# Substitutions in a nanobody modelled against a DUF2853 family protein

Target, a DUF2853 family protein from Flavobacteriaceae: MSKLDEKVGQYIEDVTKIVDKPDIDLLRKIAESMGPSIYNSDANTVASSDEEELKRVRKNFLVGKLGMEDSDKLNIAINAVIEKYGKSNRNKHRVVVYYLLTKYFNKEQVFK

Starting nanobody, numbered sequentially along the chain: QVQLVESGGGLVQAGGSLRLSCAASGFTGDLYVMHWYRQAPGKEREWVAAILLSSGIIHYADSVKGRFTISRDNAKNTVYLQMNSLKPEDTAVYYCNVEEYTDGTLFRTYWGQGTQVTVSA

All structures and binding outcomes described here were computed, and none was measured.

Step 1. L52->W + H59->S produced a large predicted loss against the starting design, the first baseline. In the binder's CDR2, L52 had packed against target I76, N79 and A80, while H59 had rested on N75 and I76 and hydrogen-bonded to N79. The variant could not be placed reliably. Tryptophan may have crowded this helical surface, or serine may have been too short to replace histidine.

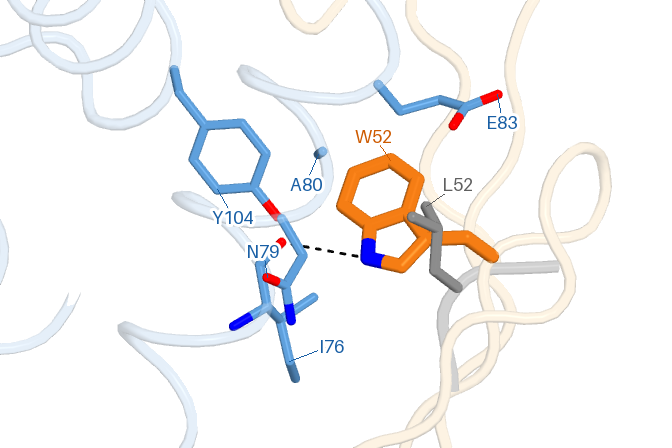
L52->W near target I76, N79, A80 and E83, with the old side chain in gray, the new one in orange and target residues in blue. Here and below, any dashes link polar atoms that lie close in one sampled model; the text counts only contacts that most of the models share.

Step 2. L52->T + E99->Q also ranked far lower, and no dependable binding mode emerged. Threonine is shorter and more polar than leucine and would probably cover less of target I76 and A80. Binder E99, in CDR3, had only grazed target Y104, although removing its charge could also have mattered.

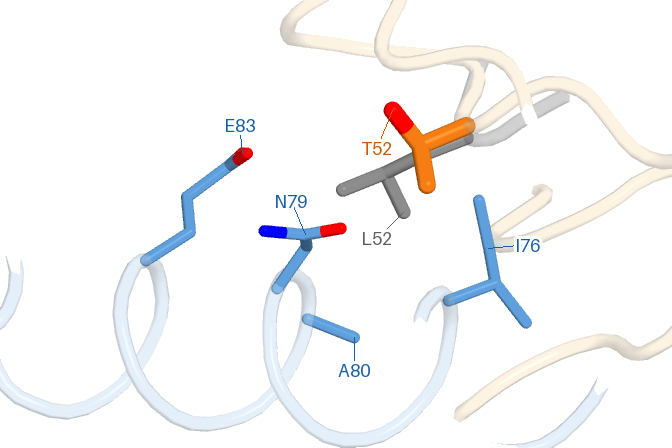
L52->T laid onto the earlier design's pose, with target I76, N79, A80 and E83.

Step 3. Y101->V + G104->S scored above the starting design and became the baseline. In CDR3, Y101 had packed on target Y104, whereas valine lay against K84, and the new serine brushed target D20. Binder L31 gained packing on K84, and binder D103 formed a salt bridge with K84 and a backbone-to-backbone hydrogen bond with D20. Binder S55 lost its hydrogen bond to E83. The pair appeared to resettle the loop around target K84.

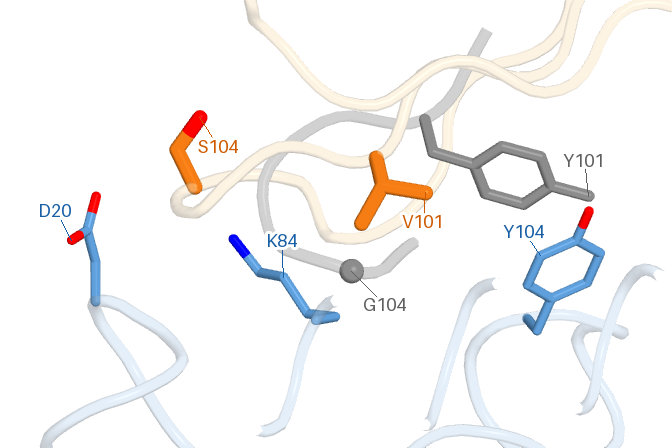
Y101->V + G104->S with target D20, K84 and Y104.

Step 4. S54->R + I57->P left the ranking essentially unchanged and was not kept. In CDR2, arginine made only slight contact with target E83, to which serine had hydrogen-bonded, despite the opposite charges. Binder S55 regained its bond to E83, perhaps compensating, and proline packed on target N79 as isoleucine had.

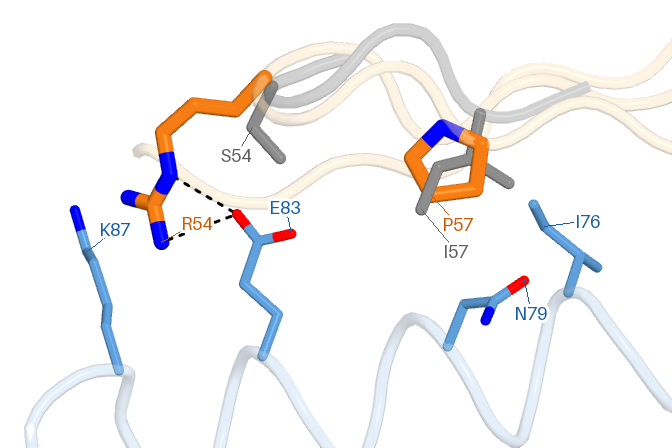
S54->R + I57->P with target I76, N79, E83 and K87.

Step 5. L31->R + T102->I gave a predicted loss. Binder L31, in CDR1, had packed on target E83 and K84, and T102, in CDR3, had skimmed K84; neither replacement held a stable contact. Binder V101 shifted from K84 to target Y104, and binder D103 lost its salt bridge and its backbone bond to D20. New packing on target I76 and V19 did not make up the difference. Arginine may have been a poor neighbor for the positively charged K84.

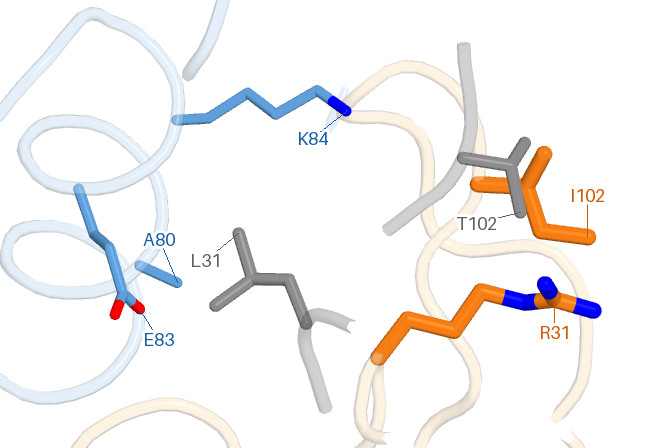
L31->R + T102->I with target A80, E83 and K84.

Step 6. L31->A + L106->N scored far below the baseline. Binder L31 had covered target E83 and K84, and L106, in CDR3, had lain against target V19 and K103. Neither new residue kept a consistent contact. Leucine can pack on the hydrocarbon portions of charged side chains, and giving up two such contacts at once plausibly explained the decline.

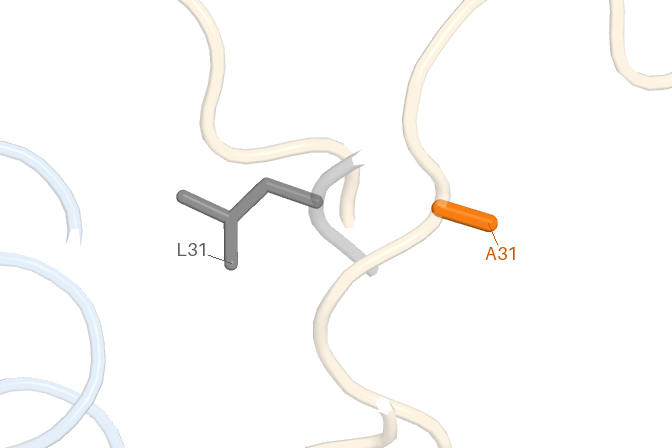
L31->A, with the old binder laid onto the new pose and no target residue close enough to draw.

Step 7. With A50->K + F107->L, the design ranked far lower and its position on the target became uncertain. Binder A50, in CDR2, had sat against target I76, where a long, charged lysine would probably be hard to accommodate. Binder F107, in CDR3, had packed on target K103 and Y104, but its share in the loss could not be separated.

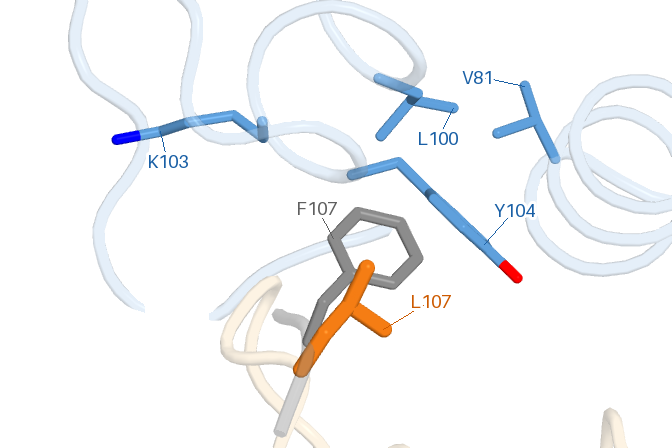
F107->L laid onto the earlier design's pose, with target V81, L100, K103 and Y104.

Step 8. V33->F + I57->L + D103->Y brought another large predicted loss, without a reliable model of the complex. Binder V33, in CDR1, had packed on target I76, and I57 on N79. Binder D103 had bonded to the backbone of target D20 and paired with K84. Phenylalanine may have been too bulky beside I76, and tyrosine could not preserve the salt bridge.

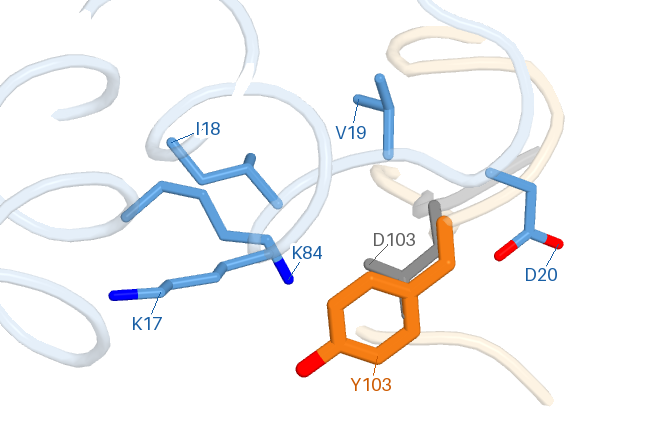
D103->Y with target K17, I18, V19, D20 and K84.

Step 9. E99->D + T105->G yielded a predicted gain and was carried forward. In CDR3, aspartate retained the hydrogen bond and packing that glutamate made with target Y104 in the baseline. Glycine lightly touched target I18, V19 and K84, where threonine had made no lasting contact. Target K84 exchanged its salt bridge with binder D103 for one with D30 and gained a bond to the backbone of binder T102. The backbone bond to target D20 passed from binder D103 to S104, and the like charges of D103 and D20 separated. A shorter acid and a flexible glycine may have let the loop sit more comfortably.

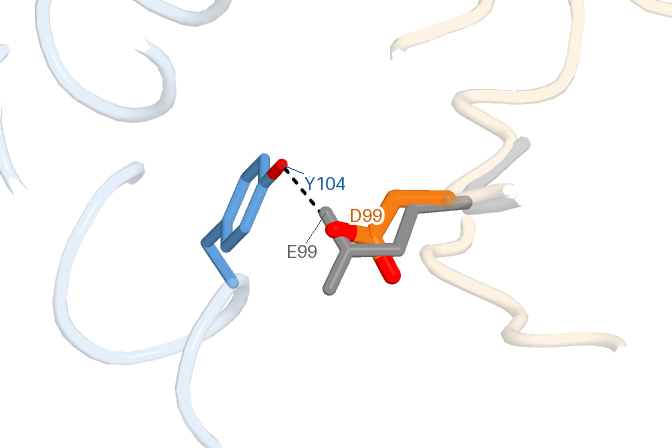
E99->D with target Y104.

Step 10. L106->G + F107->V + T109->N, all in CDR3, ranked higher and became the baseline. Binder L106 had by now lost steady contact, and glycine just reached target K103. Valine kept phenylalanine's packing on target Y104 but not on K103, while position 109 had no stable contact before or after. Binder V101 added packing on Y104, the backbone bond to target D20 returned from S104 to D103, and the salt bridge from binder D30 disappeared. These exchanges did not clearly explain the gain, though smaller residues may have eased the loop's fit.

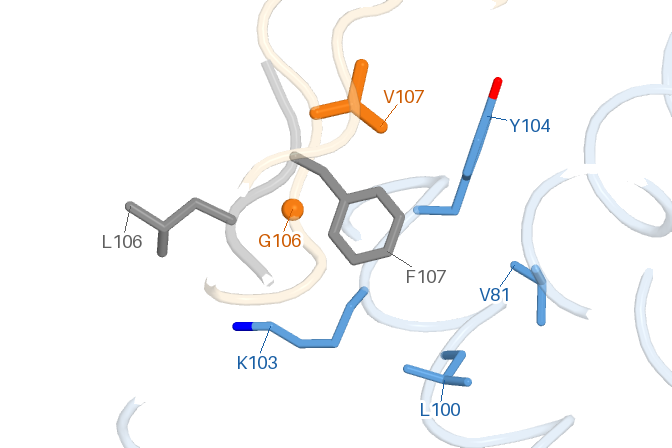
L106->G + F107->V with target V81, L100, K103 and Y104.

Step 11. V33->W + G106->W fell far below the baseline, and the variant had no credible placement. Binder V33 had packed on target I76, and G106 had only grazed target K103. Either tryptophan could have obstructed a close approach. As in step 8, an aromatic residue at position 33 accompanied a large loss.

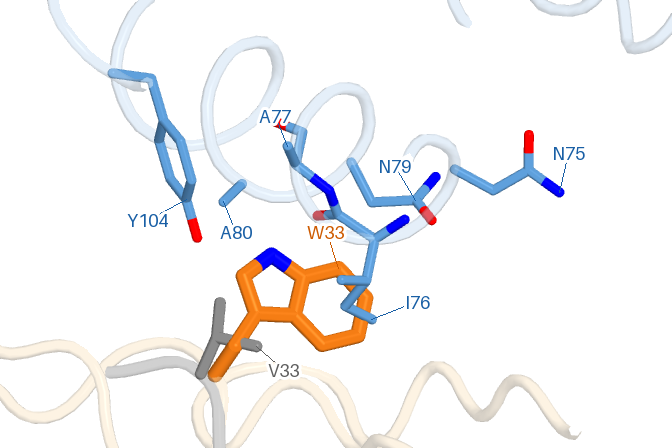
V33->W laid onto the earlier design's pose, with target N75, I76, A77, N79, A80 and Y104.

Step 12. S104->G + G105->T + V107->F, which restored three starting residues, ranked lower. Binder G104 still brushed target V19 and D20, and phenylalanine again packed on both K103 and Y104. Threonine lay against target K21 in place of glycine's light contacts with V19, K84, L100, K103 and Y104. Binder L52 also lost its packing on I76, suggesting that the changes in CDR3 had disturbed the fit of CDR2.

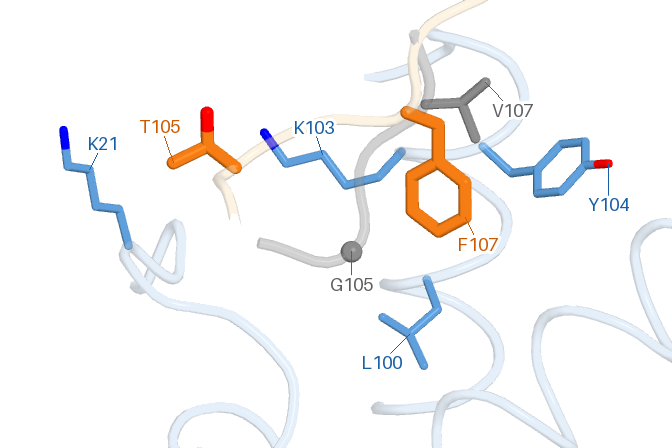
G105->T + V107->F, with the old binder laid onto the new pose, near target K21, L100, K103 and Y104.

Step 13. A large predicted loss followed L31->F + S55->H. Phenylalanine packed on target E83 and K84 as leucine had, and histidine turned serine's faint contact with E83 into packing and a hydrogen bond. Binder T102, however, lost its backbone bond to K84. The larger residues may have displaced that lysine, but the contacts alone did not account for so steep a decline.

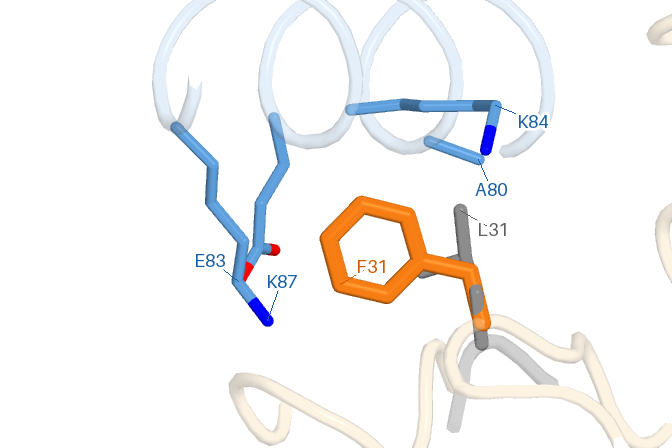
L31->F with target A80, E83, K84 and K87.

Step 14. V33->Y + S54->R + T102->W scored far below the baseline and gave no trustworthy pose. The original binder residues had supplied, respectively, packing on target I76, a hydrogen bond to E83 and a backbone bond to K84. Since R54 had been tolerated in step 4, the aromatic residues were the likelier causes, with Y33 fitting the pattern of steps 8 and 11.

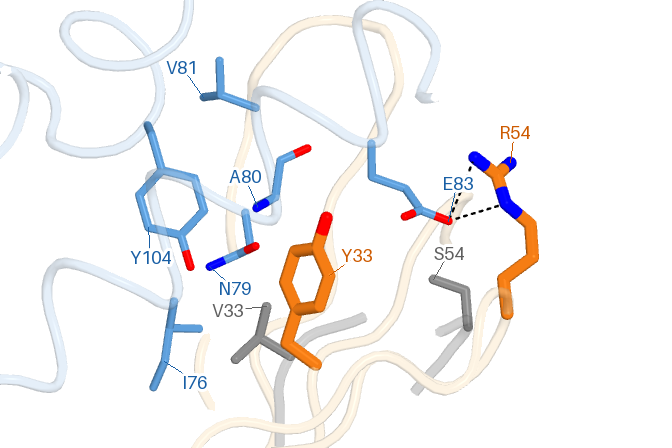
V33->Y + S54->R with target I76, N79, A80, V81, E83 and Y104.

Step 15. H59->Y + G105->R resulted in a predicted loss. Tyrosine preserved histidine's contacts with target N75, I76 and N79 and added packing on D72, while binder D103 regained its salt bridge to K84. Arginine kept none of glycine's light contacts. Its length and charge probably suited the space near target K84 and K103 poorly, although the tyrosine could also have contributed.

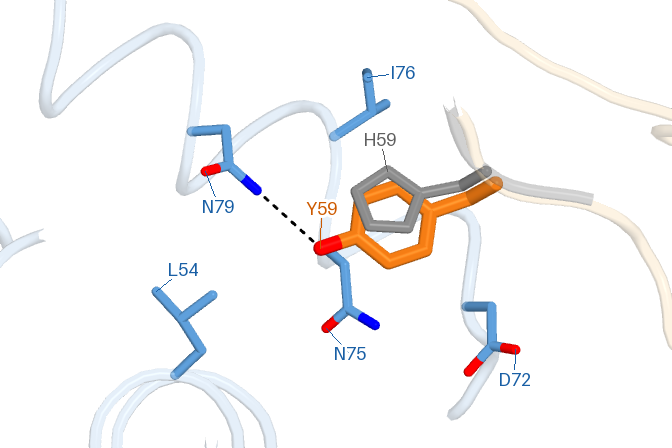
H59->Y with target L54, D72, N75, I76 and N79.

Step 16. S104->K + G105->A ranked level with the baseline, which was retained. Lysine packed against the oppositely charged target D20, which serine had only brushed, and alanine packed on target K84 and K103. These firmer contacts brought no net advantage, but they suggested that binder position 105 had room for a methyl group.

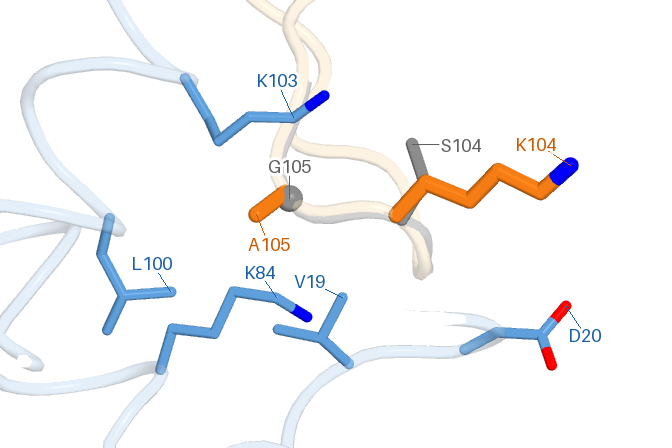
S104->K + G105->A with target V19, D20, K84, L100 and K103.

Step 17. A50->V + S104->F scored below the baseline. Valine still packed on target I76, and phenylalanine lay on D20 and K21 in place of serine's slight contacts with V19, D20 and K103. An aromatic ring may have been ill matched to this charged target loop, or valine too large beside I76; the contacts did not distinguish the two.

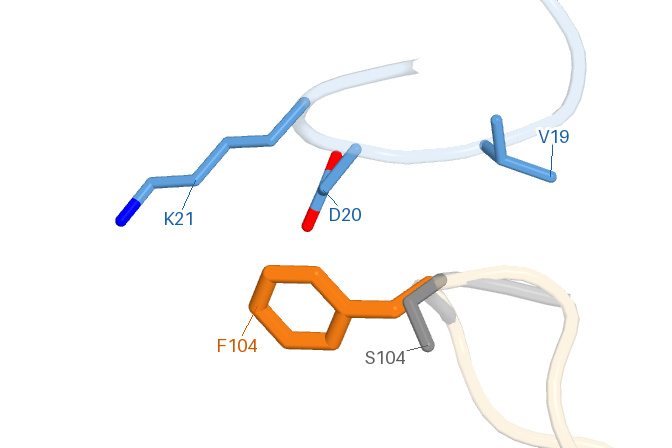
S104->F with target V19, D20 and K21.

The best design overall came from step 10. It ranked far higher than the starting nanobody, had a confidently predicted interface and carried E99->D + Y101->V + G104->S + T105->G + L106->G + F107->V + T109->N, all in CDR3.

Final sequence: QVQLVESGGGLVQAGGSLRLSCAASGFTGDLYVMHWYRQAPGKEREWVAAILLSSGIIHYADSVKGRFTISRDNAKNTVYLQMNSLKPEDTAVYYCNVDEVTDSGGVRNYWGQGTQVTVSA

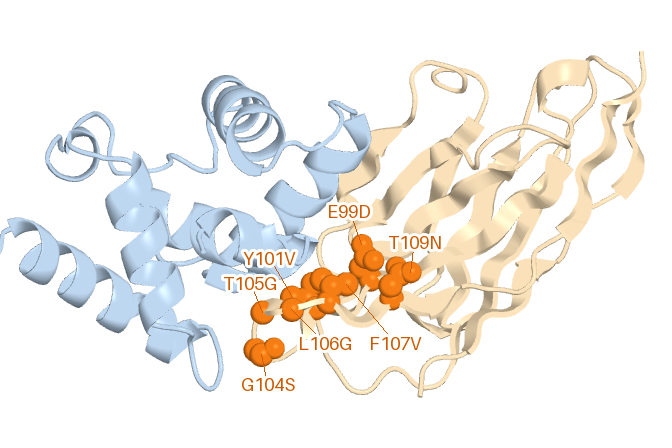
The final complex, with the target in pale blue, the binder in pale orange and side chains that differ from the start as orange spheres.

The predictions favored a binder that covered target I76, N79 and A80 with small or aliphatic side chains, supplied by V33, A50, L52 and I57. Beside them, binder H59 hydrogen-bonded to N79, and framework W47 packed on D72 and K73. Target E83 and K84 were served by leucine packing from binder position 31, a hydrogen bond from S54 and a backbone bond from T102. In CDR3, compact residues were preferred: D99, V101 and V107 against target Y104, glycine or perhaps alanine at 105, and a backbone bond from D103 to target D20.

Because substitutions were always made in groups, the preferences at single positions remained inferences. The predictions argued against aromatic residues at binder position 33, replacing L31 or L52, enlarging A50, and placing arginine near target K84 or bulky rings in CDR3. Added contacts and salt bridges did not by themselves raise the ranking, whereas every predicted gain included making a CDR3 side chain smaller while leaving the CDR1 and CDR2 sequences intact.